The surface to be covered here is a mostly greasy face of a small protein: aromatic and aliphatic side chains, a strand whose backbone can take part in hydrogen bonds, and a few charged residues around them. It belongs to a BrnT family toxin from Methylobacterium terrae, and BrnT proteins are the toxin half of bacterial toxin-antitoxin pairs. The binder is a nanobody, a single antibody domain that reaches its target mainly through loops called CDRs. All structures and binding outcomes below come from computation; none has been measured in a laboratory.

Target sequence: MGENETTEWADLKNARNVEQRGIDFADLADAFDGRFALVAEDSRQPYGERRFNMLVELGGVLLSITFTPRPPRNRIISARLASRKERRTYHARQQSS

Starting nanobody sequence: DVQLVESGGGLVQAGGSLRVSCAASGRTSSISTMGWFRQAPGKEREFVAAIILSADVTYYADSVKGRFTISRDSAKNTVYLQMNSLKPEDTAVYYCAAKDGSLLQINSGASSFDYWGQGTQVTVSS

The two are predicted to dock like this:
Amino acid sequence: MGENETTEWADLKNARNVEQRGIDFADLADAFDGRFALVAEDSRQPYGERRFNMLVELGGVLLSITFTPRPPRNRIISARLASRKERRTYHARQQSS
Amino acid sequence: DVQLVESGGGLVQAGGSLRVSCAASGRTSSISTMGWFRQAPGKEREFVAAIILSADVTYYADSVKGRFTISRDSAKNTVYLQMNSLKPEDTAVYYCAAKDGSLLQINSGASSFDYWGQGTQVTVSS
């Protein structure tokens, strides 16, 4: 288990995410600092826990982060670059907010 | 409508701890997010912490992360801010705030919050 003040993760899942996508969960703590983000619950599968997806910009890059709340932290499950559709949705909502 | 009432403020020495609470009443069923802002004399109101009630998603301003913890009780109409390792710079009036509506969106701007409490004073002496 890795962690910081606001996030936590399984080390195996982080290692896979780094290998497959080049994104380290340890760099994602600022995702939960109050910056603009879109959040949606992911109920497509019976995960046995509530899962959410977040669209958030970090370091000039829009990311899609899957996580499960574990107050006082959020448990990161996966992270990737946002798709073109997700980018359009994010920017449209940011402009209207 | 919705009323927010803060309690628990006071005077504490630097390095100490304090917990403030906010009770929401009225038409609370549509409240999606509750949180805390603070305002020191001569400064603008600044975001501290918030929780999306339906999801238990928490977020914190950088200046307080690791020291402050937002939580709620099982009734879902009361939130708490546990403030540890307090500094003189934390001295402010602390305001409870709430967002109406169903959108799951993080936005720490004060204008995105619909309801406000009267505030509770927290004073941290050096």

Residues are numbered sequentially along each chain. In the starting model, the nanobody's CDR2 places Ala55 against the target's Phe52, Val57 against Phe32 and Phe67, and Tyr59 against Phe32 and Gly34. Its CDR3 runs along the target from Gly34 to Val39, with Leu104, Ile106 and Ser108 all hydrogen bonding through their backbones. In the framework, Lys65 forms a salt bridge with the target's Asp30, while Asp62 sits uncomfortably near Asp30 and Asp33, which share its negative charge. Each mutant below is compared with the baseline, meaning the best design so far; at first, that is the starting nanobody.

Should the paired CDR3 substitutions L104F and I106L be avoided?

Result: Yes, predicted binding drops sharply, and the baseline stays. Phe104 keeps Leu104's backbone hydrogen bond and its contact with the target's Val39. Leu106 keeps the backbone bond to Ala37 but trades Ile106's contact with Gly34 for one with Met54. Perhaps the changed side-chain shapes fit less well, but the pair cannot show which substitution matters.

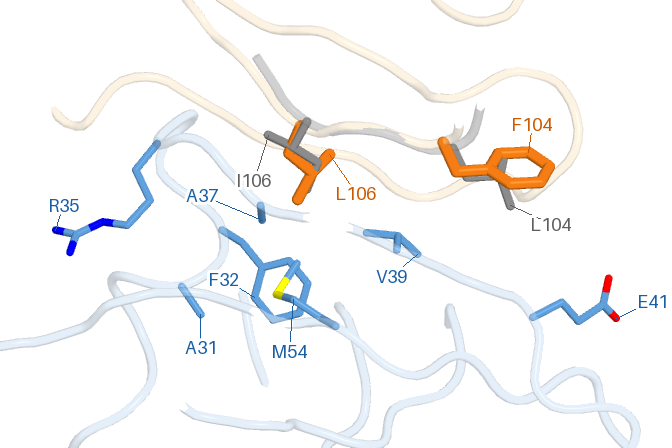
L104F and I106L near the target's Val39, Ala37 and Met54, with old side chains in gray, new ones in orange and target residues in blue. The close-ups each come from a single predicted structure, whose polar contacts are dashed; the text counts only contacts that most of the models share.

Which better describes the mutant with L104A and S108T, both in CDR3: a stronger binder than the baseline, or a weaker one?

Result: A much weaker one, by prediction, so neither substitution is kept. Leu104 covers the target's Val39, and Ser108 bonds to Gly34 through both backbone and side chain. With the changes, the model offers no placement of either residue that can be trusted. Alanine has less greasy surface to offer Val39, which may contribute, though the two effects are not separated.

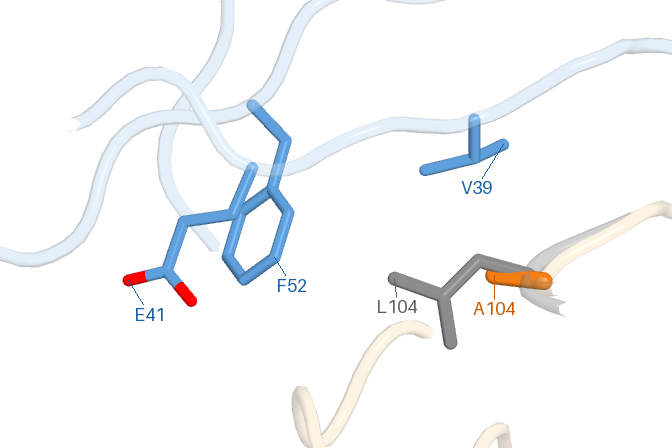
L104A beside the target's Val39, Glu41 and Phe52.

How would S108Q, alone in CDR3, change the interaction with the target?

Result: It would weaken it greatly, according to the prediction, and the baseline is unchanged. Gln108 still touches the target's Gly34 and keeps the backbone-to-backbone hydrogen bond. What disappears is the second bond, from Ser108's side chain to Gly34's backbone. Glutamine is also polar but longer, so it may be too large to replace serine's compact contact.

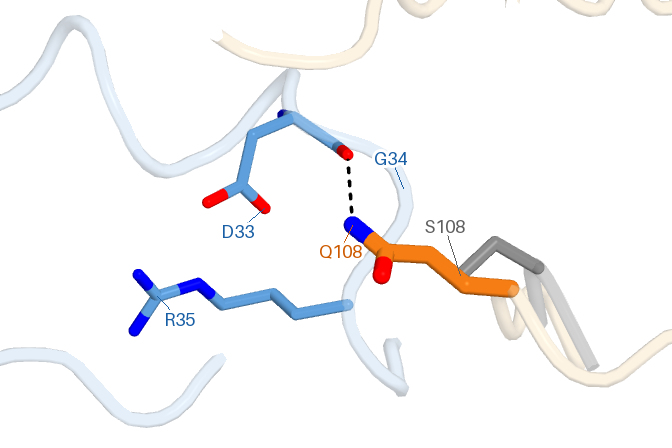
S108Q beside the target's Asp33, Gly34 and Arg35.

True or false: with N107R in CDR3, the binder no longer binds the target as well as the baseline?

Result: True, it is predicted to bind far less well, and Asn107 stays. Asn107 rests against the target's Phe36. For Arg107 the model finds no reliable position, so any new contacts are unknown. Arginine is much larger than asparagine and carries a full charge, and the site may not accommodate both.

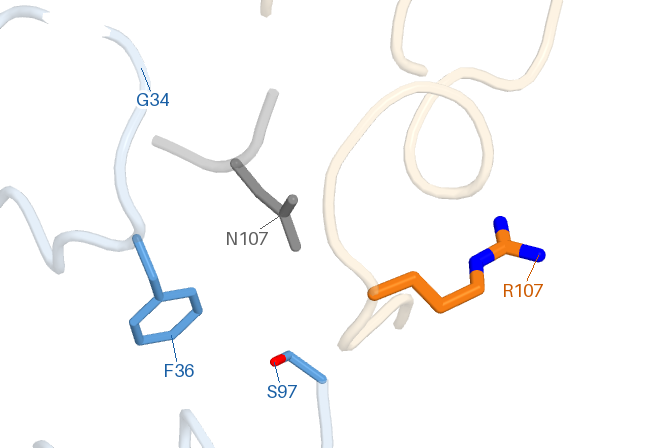
N107R laid onto the baseline's pose, near the target's Gly34, Phe36 and Ser97.

Is this a worse binder than the baseline after V57N in CDR2 and I106T in CDR3?

Result: Yes, the model expects much worse binding, and both substitutions are dropped. Val57 sits against the target's Phe32 and Phe67, while Ile106 covers Gly34, Ala37 and Val39. Neither replacement settles into a dependable pose. Both swaps put a more polar side chain among greasy neighbors, a likely reason for the loss, though the shares of the two remain unknown.

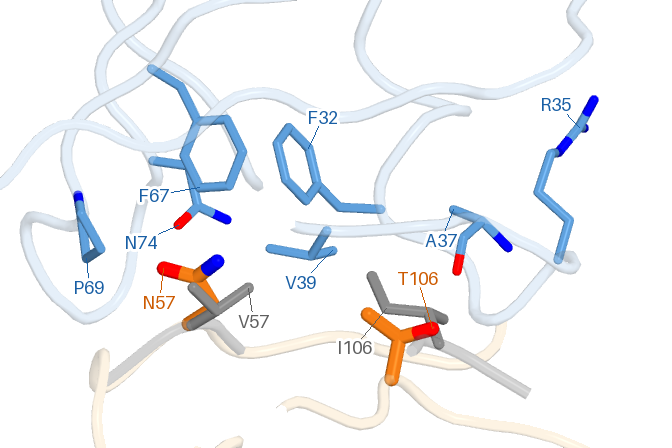
V57N and I106T laid onto the baseline's pose, near the target's Phe32, Phe67, Ala37 and Val39.

If it isn't too much trouble, could you say whether Q105T, in CDR3, is likely to hurt the interaction with the target?

Result: No, it should actually help: predicted binding improves, and Q105T joins the baseline. Gln105 lies against the target's Phe36 and Leu38, whereas Thr105 makes only light contact with Ala37 and Leu38. Nearby, the binder's Leu103 now rests against the target's Arg93. A smaller side chain may let the loop settle better, but the contacts alone do not explain the gain.

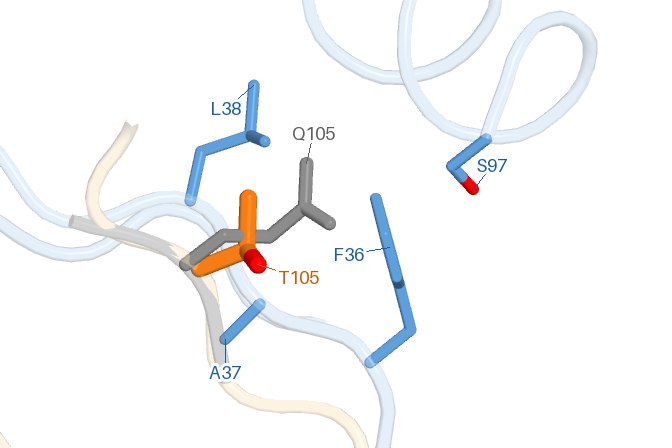
Q105T near the target's Phe36, Ala37, Leu38 and Ser97.

Should A55R in CDR2 and L103W in CDR3 be avoided?

Result: Yes, binding is predicted to fall steeply, so the baseline, with Thr105, remains. Ala55 touches the target's Phe52, and Leu103 touches Arg93. Neither Arg55 nor Trp103 is placed with any confidence. Both newcomers are far bulkier than the residues they replace, which may be the trouble, but the mutant cannot say whether one or both are at fault.

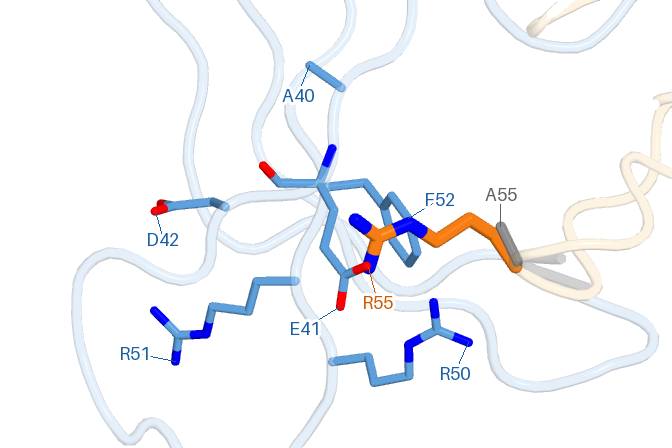
A55R laid onto the baseline's pose, near the target's Arg50, Arg51 and Phe52.

Which better describes the mutant with A55F in CDR2 and I106E in CDR3: a stronger binder than the baseline, or a weaker one?

Result: A far weaker one in the model, and neither substitution is carried forward. Ala55's contact with the target's Phe52 and Ile106's contacts with Gly34, Ala37 and Val39 give way to poses too uncertain to read. Glutamate brings a negative charge to a largely nonpolar pocket, a plausible cost, although A55F changes at the same time.

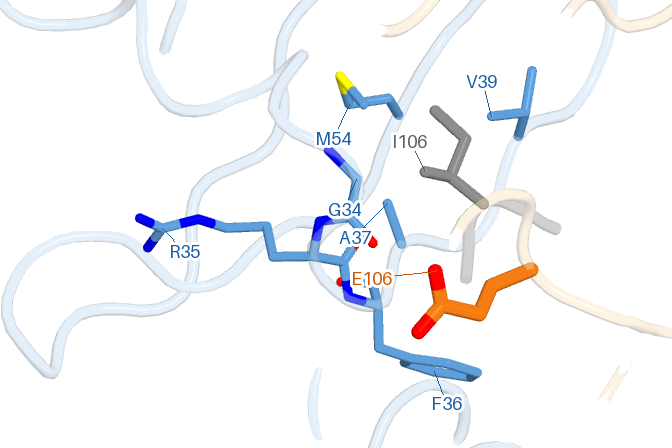
I106E laid onto the baseline's pose, near the target's Gly34, Ala37, Val39 and Met54.

How would L103V, in CDR3, change the interaction with the target?

Result: It likely wouldn't change it; predicted binding is about the same, and Leu103 stays in the baseline. Leu103 rests against the target's Arg93, while the shorter Val103 only grazes it. Since little is lost along with that contact, it probably contributes modestly to the predicted binding.

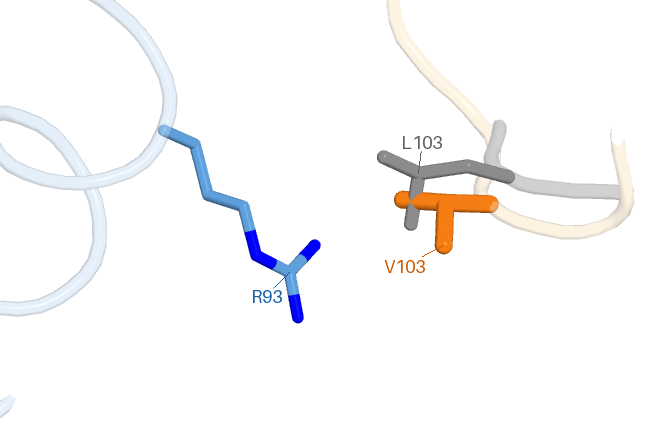
L103V beside the target's Arg93.

True or false: with V57F in CDR2 and I106V in CDR3, the binder no longer binds the target as well as the baseline?

Result: True, it is expected to bind far less well, and the baseline stands. Phe57 gains ground: Val57 touches only the target's Phe67 in this baseline, and Phe57 reaches Phe32 and Met54 too. Val106 keeps its bond to Ala37 but loses Val39. Meanwhile, Thr58 and Tyr60 lose backbone hydrogen bonds to Asn74 and Phe32, and Tyr59 leaves Phe32. The large ring may be displacing its neighbors, though I106V could share the blame.

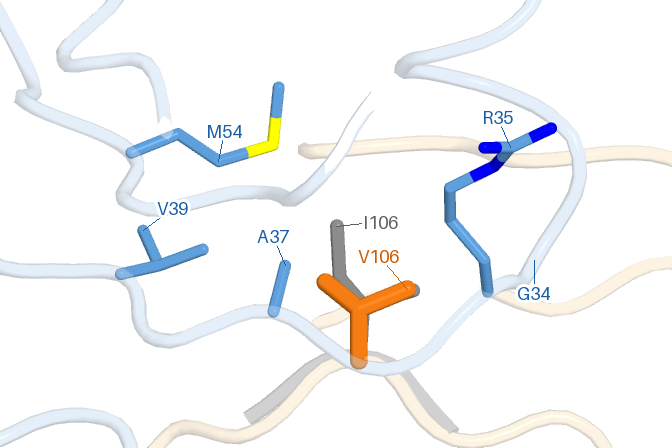
I106V near the target's Gly34, Ala37, Val39 and Met54.

Is this a worse binder than the baseline after V57W, a single CDR2 substitution?

Result: Yes, much worse by prediction, and Val57 is retained. Val57's contact with the target's Phe67 is replaced by no pose the model can vouch for. Tryptophan is greasy, as the neighborhood would seem to want, but it is also the largest side chain, so size is the likelier problem.

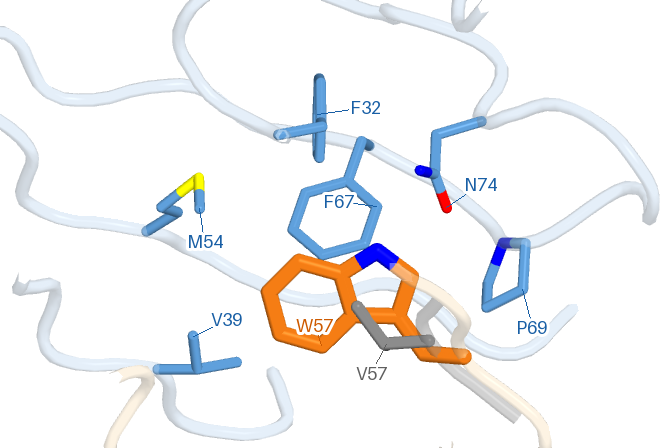
V57W near the target's Phe32, Met54, Phe67 and Pro69.

Would you kindly say whether Y59E, in CDR2, is likely to hurt the interaction with the target?

Result: Yes, it likely hurts it badly, so the baseline keeps Tyr59. Tyr59 lies against the target's Phe32 and Gly34; Glu59 has no clear resting place in the model. The substitution removes an aromatic ring and adds a negative charge in a region containing the target's Asp30 and Asp33, so repulsion may add to the lost contact.

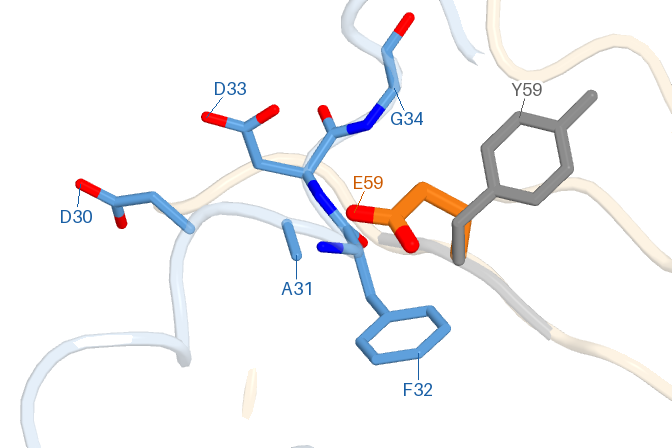
Y59E laid onto the baseline's pose, near the target's Asp30, Phe32, Asp33 and Gly34.

Should T58S in CDR2 and S108Q in CDR3 be avoided together?

Result: Yes, predicted binding drops, plainly though not drastically, and the baseline is kept. Thr58's backbone hydrogen bond to the target's Asn74 fades to a glancing touch on Asn74 and Phe32. Gln108 keeps its backbone bond to Gly34 but again lacks the side-chain bond that Ser108 makes. Losing hydrogen bonds at both places is a reasonable explanation, with the balance between them unresolved.

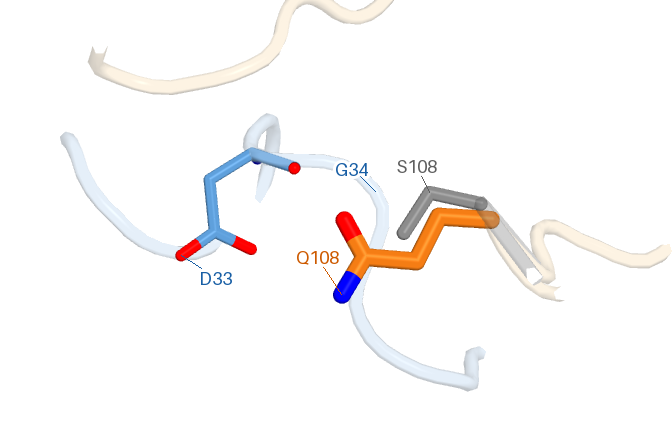
S108Q beside the target's Asp33 and Gly34.

Which better describes the I106A mutant, changed only in CDR3: a stronger binder than the baseline, or a weaker one?

Result: A much weaker one, the model predicts, so Ile106 remains. Ile106 touches the target's Gly34, Ala37 and Val39 and shares a backbone hydrogen bond with Ala37. No trustworthy pose emerges for Ala106. Alanine is nonpolar too, but much smaller, which suggests that the site needs isoleucine's volume as well as its greasiness.

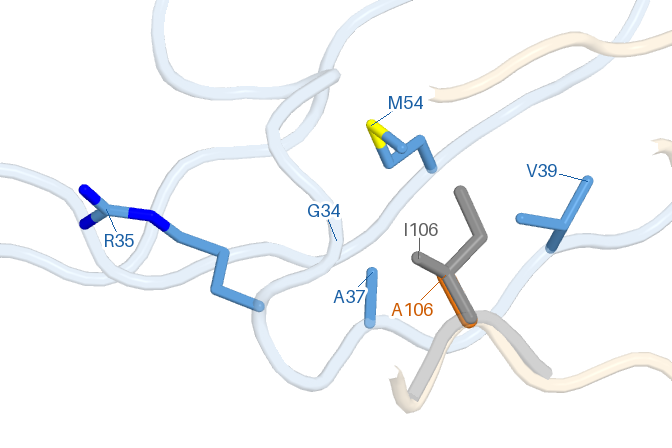
I106A near the target's Gly34, Ala37, Val39 and Met54.

How would N107V, in CDR3, change the interaction with the target?

Result: It would weaken it severely, by prediction, and the baseline does not change. Asn107's contact with the target's Phe36 is gone, and Val107 merely brushes Gly34 and Arg35. Valine is not bulky, so size is an unlikely culprit here; the loss of a polar side chain may matter more.

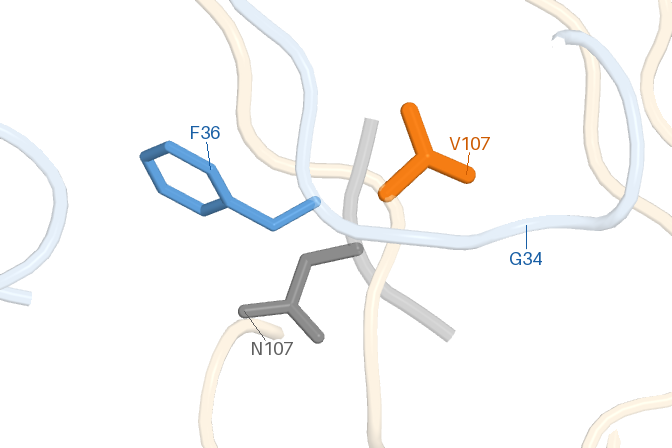
N107V beside the target's Gly34 and Phe36.

True or false: with T58Y in CDR2, the binder no longer binds the target as well as the baseline?

Result: True, its predicted binding is far poorer, and Thr58 stays. Yet Tyr58 keeps the backbone hydrogen bond to the target's Asn74 and even gains contact with Pro71. The listed contacts therefore do not explain the drop. Tyrosine's extra bulk may carry a cost they do not show.

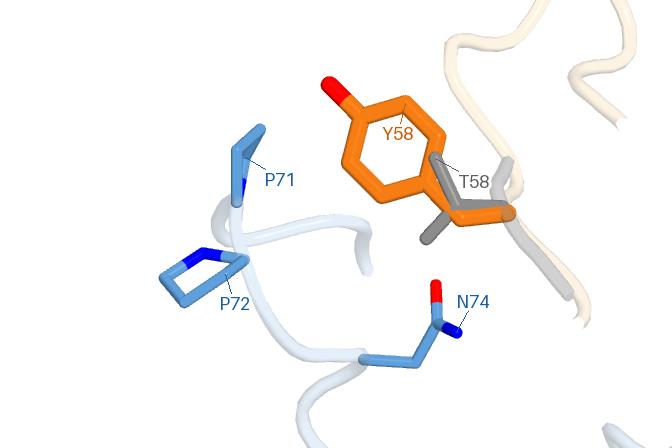
T58Y near the target's Pro71, Pro72 and Asn74.

Is this a worse binder than the baseline after the CDR3 substitutions L104P and I106L?

Result: Yes, much worse in the model's estimate, and both are left behind. Leu104 and Ile106 each share a backbone hydrogen bond with the target, to Val39 and Ala37, besides their greasy contacts. Neither replacement has a pose worth relying on. Proline supports fewer backbone hydrogen bonds than leucine, a likely handicap here, but I106L may also contribute.

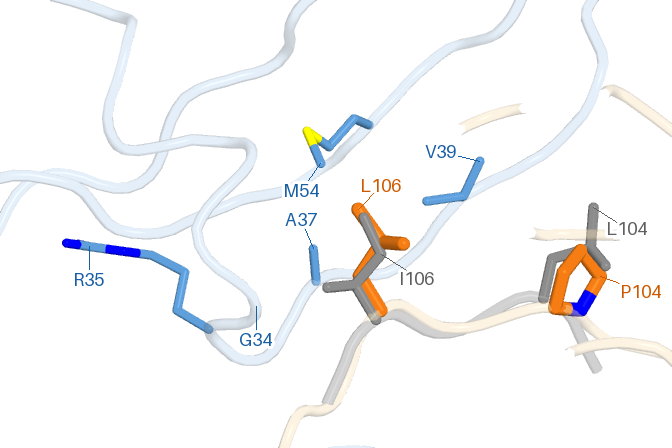
L104P and I106L near the target's Ala37, Val39 and Met54.

Could you say whether V57I in CDR2, together with G109R in CDR3, is likely to hurt the interaction with the target?

Result: No, the pair should actually help: predicted binding improves, and both substitutions join Q105T in the baseline. Val57 touches the target's Phe67; Ile57 touches Phe67, Phe52 and Pro69. Position 109 has no lasting contact with the target before or after. The slightly larger greasy side chain is a natural explanation, but a contribution from Arg109 cannot be excluded.

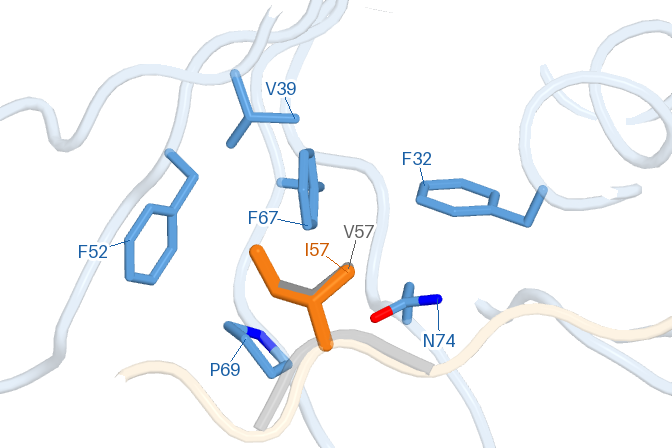
V57I near the target's Phe52, Phe67 and Pro69.

Should L103I and N107D, both in CDR3, be avoided?

Result: Not necessarily; the prediction is neutral, and the baseline stays as it is. Ile103 only skims the target's Arg93, where Leu103 rests against it. Asp107 keeps Asn107's contact with Phe36. Aspartate is close to asparagine in size and is also polar, which may be why the exchange is tolerated.

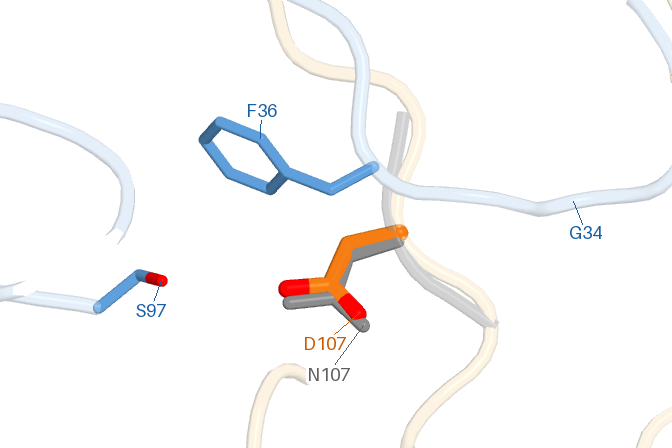
N107D near the target's Gly34, Phe36 and Ser97.

The best design overall is therefore the starting nanobody with Q105T, V57I and G109R, and its predicted binding is far better than the start's.

Final nanobody sequence: DVQLVESGGGLVQAGGSLRVSCAASGRTSSISTMGWFRQAPGKEREFVAAIILSADITYYADSVKGRFTISRDSAKNTVYLQMNSLKPEDTAVYYCAAKDGSLLTINSRASSFDYWGQGTQVTVSS

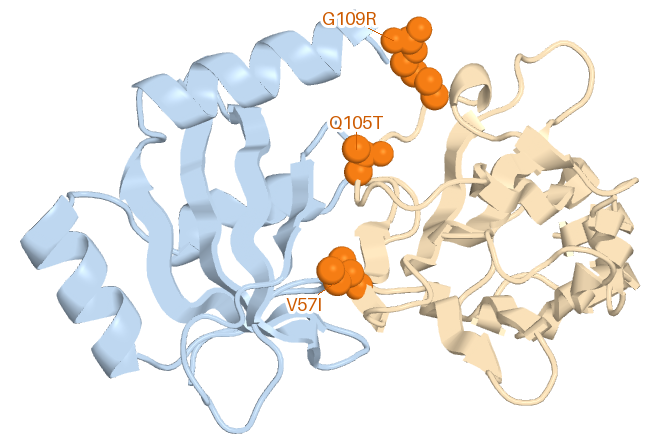
The whole final complex, with the target in pale blue, the binder in pale orange, and the side chains that differ from the start as orange spheres.

What does this target want from a binder? The predictions favor a compact greasy side chain at binder position 57, facing Phe67, Phe52 and Pro69. Isoleucine appears in the best design, though it arrived with G109R; tryptophan alone is much worse, and asparagine and phenylalanine fail in mixed company. At position 106, isoleucine is the safest choice beside Gly34, Ala37 and Val39. Alanine alone is costly there, while leucine, valine, threonine and glutamate were tried only alongside other substitutions.

At position 108, serine is favored for its paired hydrogen bonds to Gly34, and glutamine is a poor substitute. Position 107, next to Phe36, seems to want something small and polar: asparagine works and aspartate appears tolerated, but arginine and valine do not. At position 59, the aromatic tyrosine suits Phe32, and a negative charge near Asp30 and Asp33 is best avoided. Thr58 is worth keeping, since tyrosine is unfavorable there for reasons the contacts leave open.

Other positions call for more caution. Leu104 is a sensible choice against Val39, and Ala55 against Phe52, but their replacements were never tested alone. Position 103 tolerates valine and apparently isoleucine, so its contact with Arg93 looks secondary. At position 105, threonine is favored over glutamine despite touching less of the target, a reminder that more contact does not always mean better predicted binding.